# Reading a minibinder interface with a barstar family protein

A phenylalanine sits among acidic side chains on a helical face of the target, a barstar family protein from Tomitella. Facing it is a 65-residue minibinder with two helices. All structures and binding outcomes here come from computation, not measurement.

Target sequence: MTEIEKFAAAGGHLVGVARPGDTGAGEVIVALESAGFAVSTVSAEHMHTVGGVFEEFSAALEFPDYFGNNKDAFDECMRELDEIVGEASGHAVVIRHASELLADEPDELEWFVDAFEFYGEHYGDAEVEFRVLLVVAPGEADGVQERWRDFGADPVELG

Starting binder: MEERSEEEERVERLERRLRKIERTLAKLEELEREGPSSDNPEDYEDWYDKYARLYRYFIRYAARL

Predicted starting complex, target first:
Amino acid sequence: MTEIEKFAAAGGHLVGVARPGDTGAGEVIVALESAGFAVSTVSAEHMHTVGGVFEEFSAALEFPDYFGNNKDAFDECMRELDEIVGEASGHAVVIRHASELLADEPDELEWFVDAFEFYGEHYGDAEVEFRVLLVVAPGEADGVQERWRDFGADPVELG
Amino acid sequence: MEERSEEEERVERLERRLRKIERTLAKLEELEREGPSSDNPEDYEDWYDKYARLYRYFIRYAARL
Repeated sequence: MTEIEKFAAAGGHLVGVARPGDTGAGEVIVALESAGFAVSTVSAEHMHTVGGVFEEFSAALEFPDYFGNNKDAFDECMRELDEIVGEASGHAVVIRHASELLADEPDELEWFVDAFEFYGEHYGDAEVEFRVLLVVAPGEADGVQERWRDFGADPVELG
Repeated sequence: MEERSEEEERVERLERRLRKIERTLAKLEELEREGPSSDNPEDYEDWYDKYARLYRYFIRYAARL
């Protein structure tokens, strides 16, 4: 099996890294959709701060009007993706321009990684797959992977 | 899937879960050791919020073990 096929298969890695374009992130997204994932896309161009993360996710995933724009409210919404974006065999979050994620508040990446590791376990407990795809411009992939590893993630390079 | 690897897959999932538990516990212990960054009430609140969130994650990881 290719690394992309493994990433989209049951029990695959939580975090994947791919370059932009049809032969990079595009192929991963197609594989995820073919495997029954609901795919939601956000851009780290708008997520240089934690507040930006709340705004971008709220808009792109259509969080409910009562979303409180804090980390605990974010956890609650992210644990309810079946209700928010619809039931699926899995949920995938595609982060475009991922090298820019929390660029103005870099220590907050630890929170983001901790939170997404938790969401992976939360969905896995219900036998629903969960993935994060980091879309990273050429030349930035090593740095992004290193930062995510430093906070406990285990990213896999997909192409 | 491979026929074969059912037991290996279960062990790998359990090992990943245990590593998450260990990492989360280590972070909680470090937060307890360090305490808030200063006597500033905002720094105490930030420390507490981080601690409480990690504690909730730890409890959820351990409950399904």

Every substitution is in the binder. Each trial modifies the reference, the best design so far, and is compared with it. Substitutions carry forward only when their variant becomes the reference.

## Trial 1

Arg17 to Lys and Tyr57 to Thr are tried together. Arg17 forms salt bridges with target Glu121 and Asp125. Tyr57 hydrogen-bonds to target Asp75 and rests against Asp114, Ala115 and Phe118. Is this a binding gain, a loss or neutral?

Prediction: A large loss. No reliable bound pose emerges. Threonine probably cannot cover the surface the ring did, though either substitution may contribute.

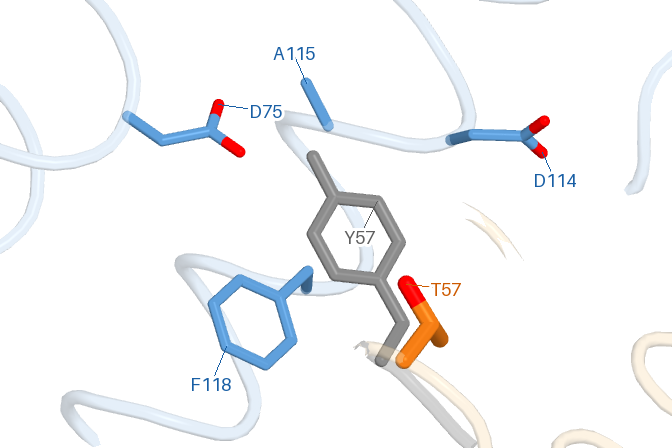
Tyr57 to Thr, overlaid on the earlier pose, with the old side chain gray, the new orange, and target Asp75, Asp114, Ala115 and Phe118 blue. Each close-up shows one of several predicted models, with close polar atoms joined by dashes; some don't hold up in repeat predictions, and the text doesn't count them.

## Trial 2

Lys20 to Pro and Lys27 to Asn alter the first helix. Lys20 pairs with target Glu117 and Glu121, and Lys27 with target Glu110 and Asp114. Would this be expected to raise or lower binding?

Prediction: Lower it sharply, most likely. The binder cannot be placed with confidence. Proline may disrupt the helix, and both substitutions remove charges suited to this acidic surface.

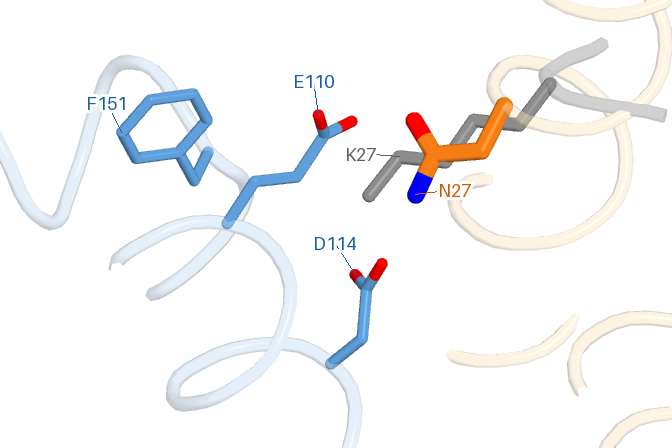
Lys27 to Asn, overlaid on the earlier pose, near target Glu110, Asp114 and Phe151.

## Trial 3

Leu54 to Ile and Arg56 to Lys alter the second helix, where Leu54 grazes target Asp114 and Arg56 pairs with target Asp72. Would the modelled grip strengthen?

Prediction: No, it weakens. Ile54 still grazes target Asp114, while Lys56 switches to target Asp75. Lysine's smaller charged group or isoleucine's poorer fit in helices could be responsible.

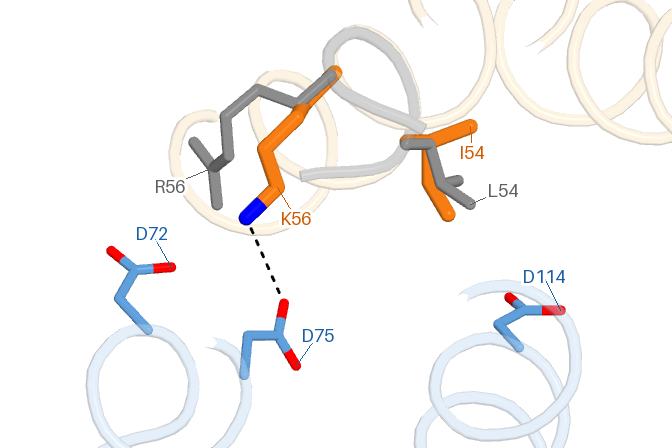
Arg56 to Lys and Leu54 to Ile, with target Asp72, Asp75 and Asp114.

## Trial 4

Arg17 to Tyr and Lys27 to Arg replace, respectively, the partner of target Glu121 and Asp125 and that of target Glu110 and Asp114. Is tighter binding expected?

Prediction: No, much looser. No dependable pose is found, so contacts cannot explain which substitution does the damage.

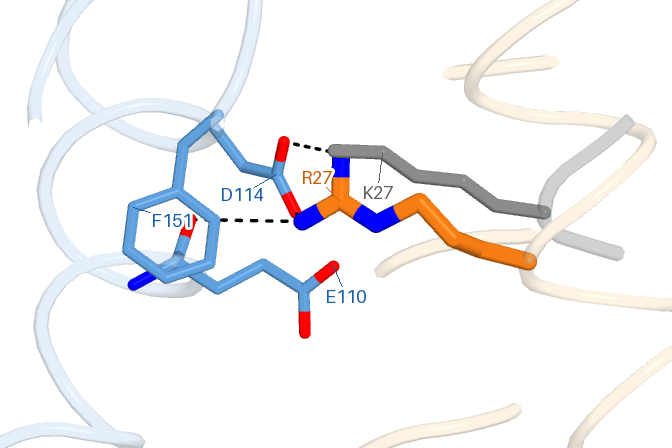
Lys27 to Arg, with target Glu110, Asp114 and Phe151.

## Trial 5

Arg60 to Glu and Arg64 to Lys lie late in the second helix. Arg60 touches target Phe118, hydrogen-bonds to His122 and sits near the like-charged Arg79. Binder Arg64 leans on target Asp125. Claim: this variant should bind better. Agree or disagree?

Prediction: Agree, and it becomes the reference. Glu60 pairs with target Arg79 and still touches Phe118. Binder Lys64 stays against target Asp125, and binder Arg56 gains a bridge to target Asp75. Turning repulsion into attraction probably helps, although neither substitution is tested alone.

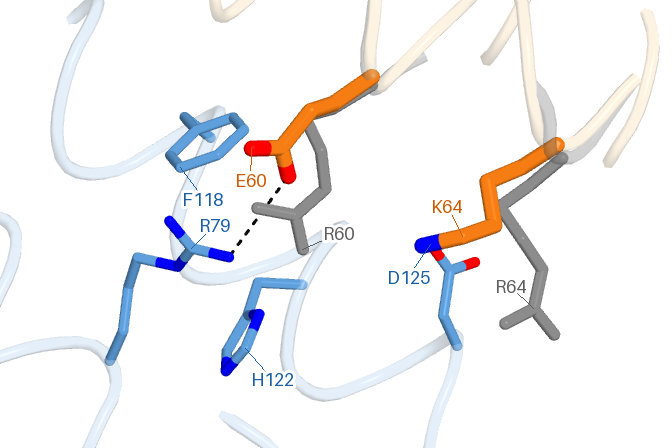
Arg60 to Glu and Arg64 to Lys, with target Arg79, Phe118, His122 and Asp125.

## Trial 6

This trial combines Lys20 to Glu, Arg23 to Gln and Tyr61 to Thr. Lys20 bridges target Glu117 and Glu121, and Arg23 touches target Gly152. Tyr61 lies against target Phe118 and Glu121, hydrogen-bonding to the former's backbone. Gain, loss or neutral?

Prediction: A large loss. No convincing complex forms. Plausibly, Glu20 repels the target's glutamates while threonine leaves its Phe118 less covered.

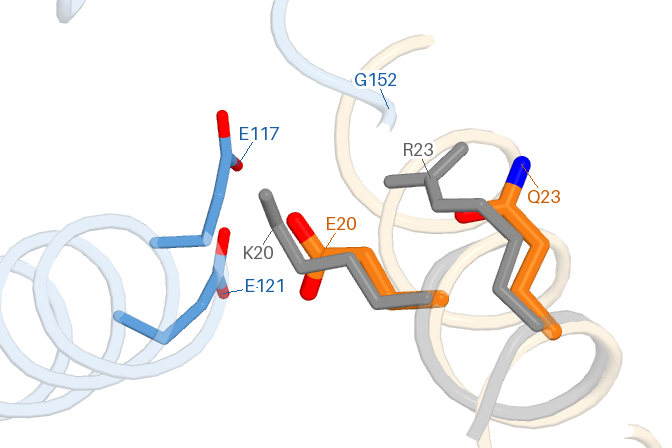
Lys20 to Glu and Arg23 to Gln, overlaid on the earlier pose, near target Glu117, Glu121 and Gly152.

## Trial 7

Arg4 to Leu, in a loop, and Arg19 to Glu, in the first helix, replace residues with no lasting target contact. Should predicted binding rise or fall?

Prediction: Neither; it likely stays unchanged. The new side chains also make no consistent contact, which probably explains the tolerance.

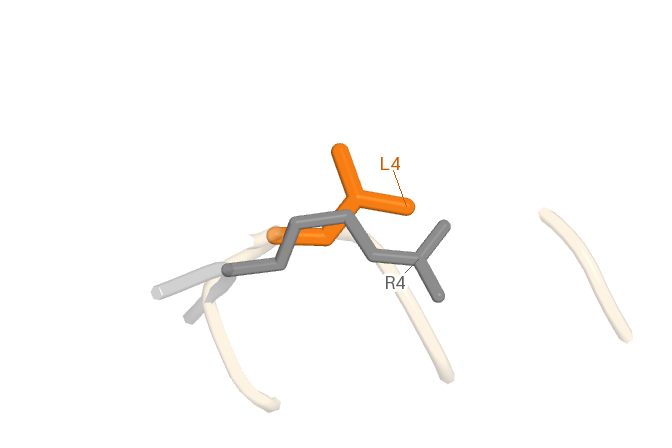
Arg4 to Leu, with no target residue near enough to draw.

## Trial 8

Arg53 to Leu accompanies Glu60 to Gln. Arg53 pairs with target Asp72 while pressing against the like-charged Lys71; binder Glu60 pairs with target Arg79 and touches Phe118. Would the modelled grip strengthen?

Prediction: No, it weakens greatly. Leu53 only brushes target Asp72, Asp75 and Trp111, and Gln60 retains just target Phe118. Losing salt bridges at both positions is the likely cost.

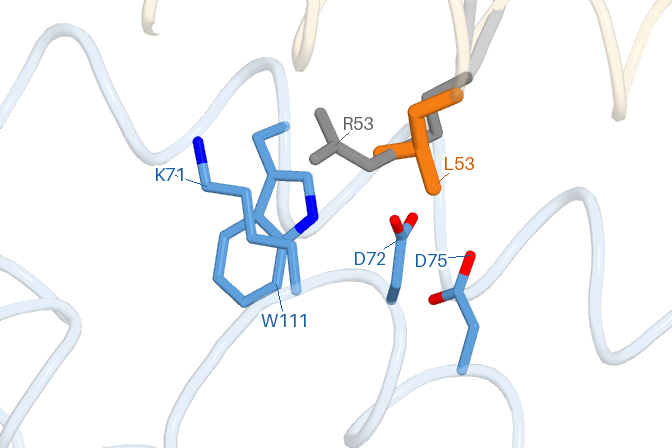
Arg53 to Leu, with target Lys71, Asp72, Asp75 and Trp111.

## Trial 9

Met1 to Phe accompanies Arg17 to Leu. Binder Met1 skims the target's own Met1, and Arg17 bridges target Glu121 and Asp125. Is this variant expected to bind more tightly?

Prediction: No, about as tightly. Phe1 remains peripheral, and Leu17 merely grazes target Glu121, which binder Lys64 now touches. The Arg17 bridges appear dispensable here, perhaps because the new packing compensates.

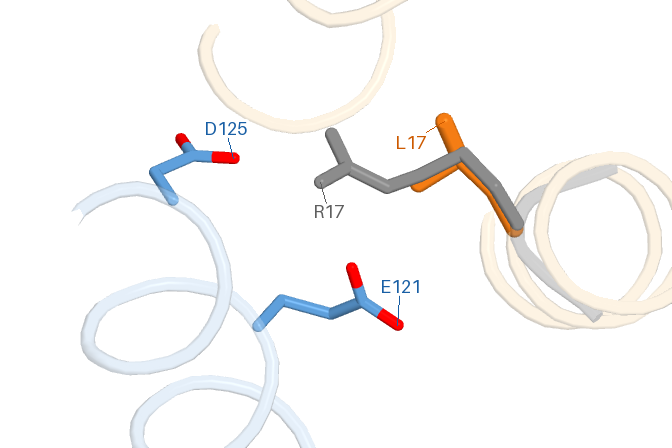
Arg17 to Leu, with target Glu121 and Asp125.

## Trial 10

Glu9 to Leu and Glu30 to Arg replace first-helix residues that lack stable target contacts. Claim: this variant should bind better. Agree or disagree?

Prediction: Agree, and it becomes the reference. Leu9 settles against target Ala10, and Arg30 pairs with target Glu110. Binder Lys27 and Leu54 now press against target Asp114, and Lys27 hydrogen-bonds to the target's Phe151 backbone. Together, the substitutions seem to extend the interface while shedding negative charge near an acidic target.

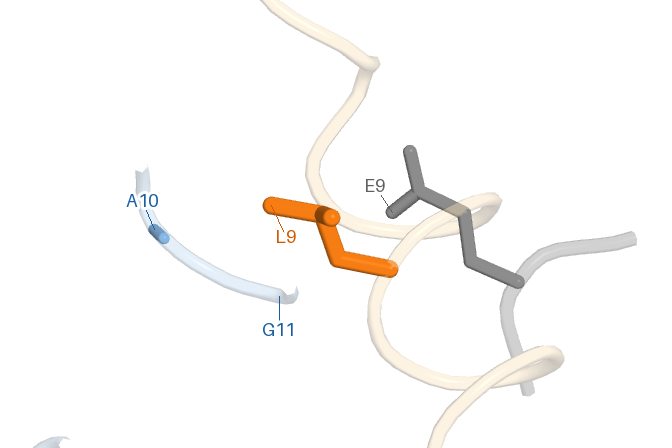
Glu9 to Leu, with target Ala10 and Gly11.

## Trial 11

Ser37 to Pro changes a loop residue without regular target contact. Tyr61 to Met replaces the ring lying against target Phe118 and Glu121. Is predicted binding going to be worse?

Prediction: No, about equal. Met61 preserves the packing without the hydrogen bond to the target's Phe118 backbone, and binder Arg23 loses its bond to target Gly152. Position 61 apparently needs nonpolar reach more than a hydroxyl.

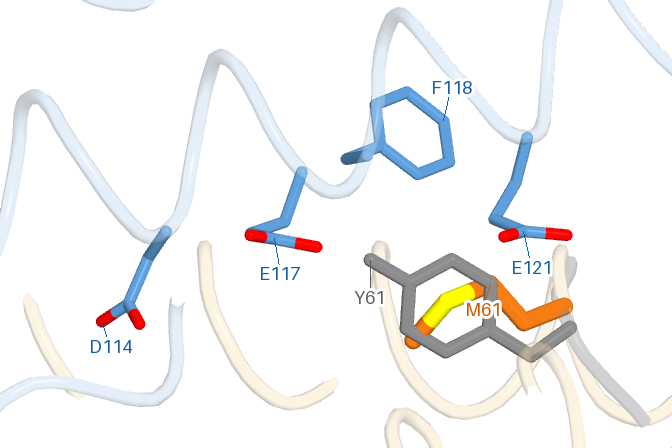
Tyr61 to Met, with target Asp114, Glu117, Phe118 and Glu121.

## Trial 12

Leu9 to Ile accompanies Arg23 to Lys. Leu9 touches target Ala10, while Arg23 rests on target Gly152 and hydrogen-bonds to its backbone. Gain, loss or neutral?

Prediction: Neutral. Ile9 loses regular contact, and Lys23 keeps only the hydrogen bond. These small packing contacts seem to contribute little.

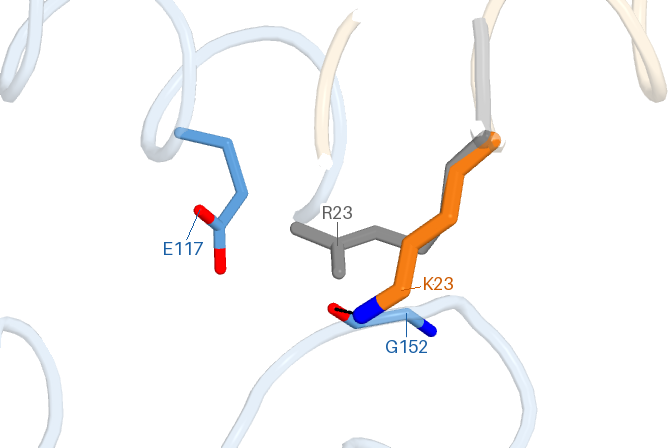
Arg23 to Lys, with target Glu117 and Gly152.

## Trial 13

This trial combines Glu12 to Leu, Lys20 to Phe and Tyr61 to Met. Glu12 has no steady partner, Lys20 bridges target Glu117 and Glu121, and Tyr61 lies against target Phe118 and Glu121. Should predicted binding rise or fall?

Prediction: Rise, most likely, and this becomes the reference. Leu12 meets target Gly11, Phe20 covers target Glu117, Phe118 and Glu121, and Met61 keeps tyrosine's packing. Binder Arg13 now engages target Glu127 and Glu129, and binder Arg16 bonds to the target's Gly12 backbone. Since Met61 appears in trial 11's neutral variant, nonpolar packing at 12, 20 or both is the likelier cause.

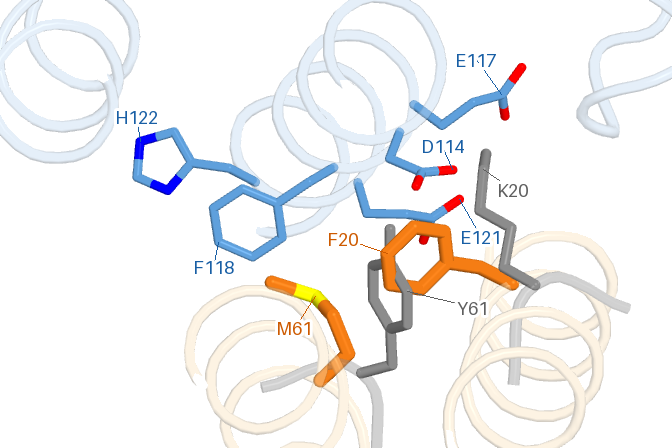
Lys20 to Phe and Tyr61 to Met, with target Glu117, Phe118 and Glu121.

## Trial 14

Leu9 to Lys accompanies Arg17 to Asn. Leu9 touches target Ala10; Arg17 bridges target Glu121 and Asp125 and bonds to the former's backbone. Would the modelled grip strengthen?

Prediction: No, it weakens greatly. Lys9 finds no stable partner, and Asn17 only hydrogen-bonds to target Glu121. Binder Leu12 and Arg16 release target Gly11, while binder Arg13 and Arg16 form different salt bridges. Trials 9 and 12 tolerate lost contacts at the substituted positions, so this wider rearrangement may be what costs binding.

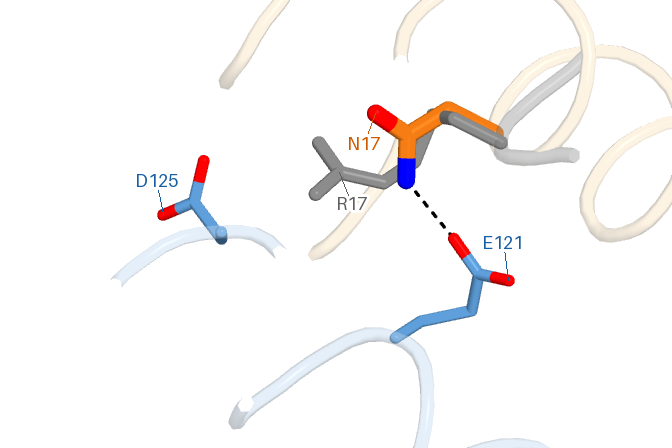
Arg17 to Asn, with target Glu121 and Asp125.

## Trial 15

Phe20 to Lys accompanies Lys27 to Arg. Phe20 covers target Glu117, Phe118 and Glu121; Lys27 engages target Glu110, Asp114 and the Phe151 backbone. Is tighter binding expected?

Prediction: No, much looser. Lys20 regains its salt bridges but misses target Phe118, and Arg27 keeps lysine's partners. Binder Arg13 and Arg23 lose contacts with target Glu127 and Glu117, respectively. Lost aromatic packing is a plausible cause, but Arg27 also features in trial 4's large loss and remains suspect.

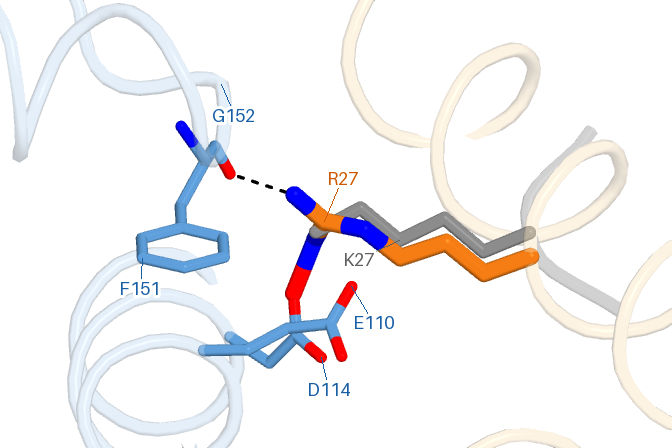
Lys27 to Arg, with target Glu110, Asp114, Phe151 and Gly152.

## Trial 16

Glu2 to Gln accompanies Arg23 to Met. Glu2, in a loop, touches and hydrogen-bonds to target Met1; Arg23 pairs with target Glu117 and rests on Gly152. Claim: this variant should bind better. Agree or disagree?

Prediction: Disagree; it is about equal. Gln2 disengages, and Met23 retains only target Gly152. The lost polar contacts may be too exposed to water to add much.

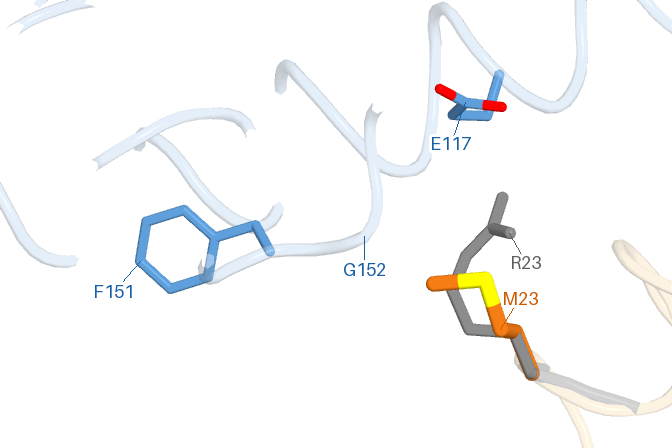
Arg23 to Met, with target Glu117, Phe151 and Gly152.

## Trial 17

Arg13 to Asn accompanies Tyr57 to Phe. Arg13 touches target Glu127 and pairs with Glu129. Tyr57 hydrogen-bonds to target Asp75 and lies against it, Asp114, Ala115 and Phe118. Is predicted binding going to be worse?

Prediction: Yes, worse. Asn13 loses contact, and Phe57 keeps only target Ala115 and Phe118, while binder Arg53 picks up target Asp75. The missing hydroxyl, the missing salt bridge or both could account for the decline.

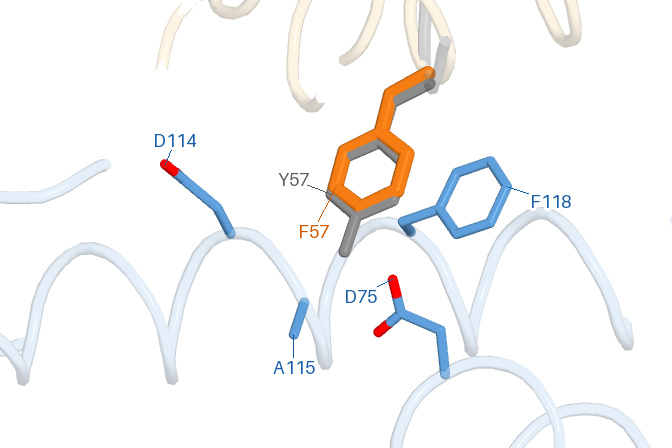
Tyr57 to Phe, with target Asp75, Asp114, Ala115 and Phe118.

## What this target wants

The best design comes from trial 13 and is predicted to bind far better than the start, with a confidently modelled interface. It carries Glu9 to Leu, Glu12 to Leu, Lys20 to Phe, Glu30 to Arg, Arg60 to Glu, Tyr61 to Met and Arg64 to Lys.

Final binder: MEERSEEELRVLRLERRLRFIERTLAKLERLEREGPSSDNPEDYEDWYDKYARLYRYFIEMAAKL

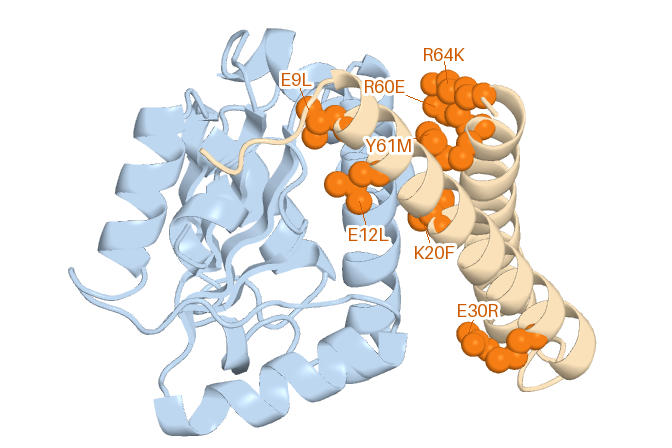
The final complex, with the target pale blue, the binder pale orange and side chains that differ from the start as orange spheres.

Because substitutions come in groups, individual preferences are inferences. The predictions favor large side chains around target Phe118: Phe at binder position 20, Tyr at 57, and Met or Tyr at 61. Nonpolar residues at 9 and 12 suit the target loop around Ala10 and Gly11.

Around this core, they favor complementary charges: binder Lys27 and Arg30 toward target Glu110 and Asp114, binder Arg53 and Arg56 toward target Asp72 and Asp75, and binder Glu60 opposite target Arg79. Binder position 23 accepts Lys or Met, and 17 tolerates Leu, although Lys, Tyr and Asn there appear only in much poorer variants.

The predictions argue against Pro or Glu at binder position 20, Asn or Arg at 27, a short side chain at 57 or 61, and neutralizing 53 and 60 together.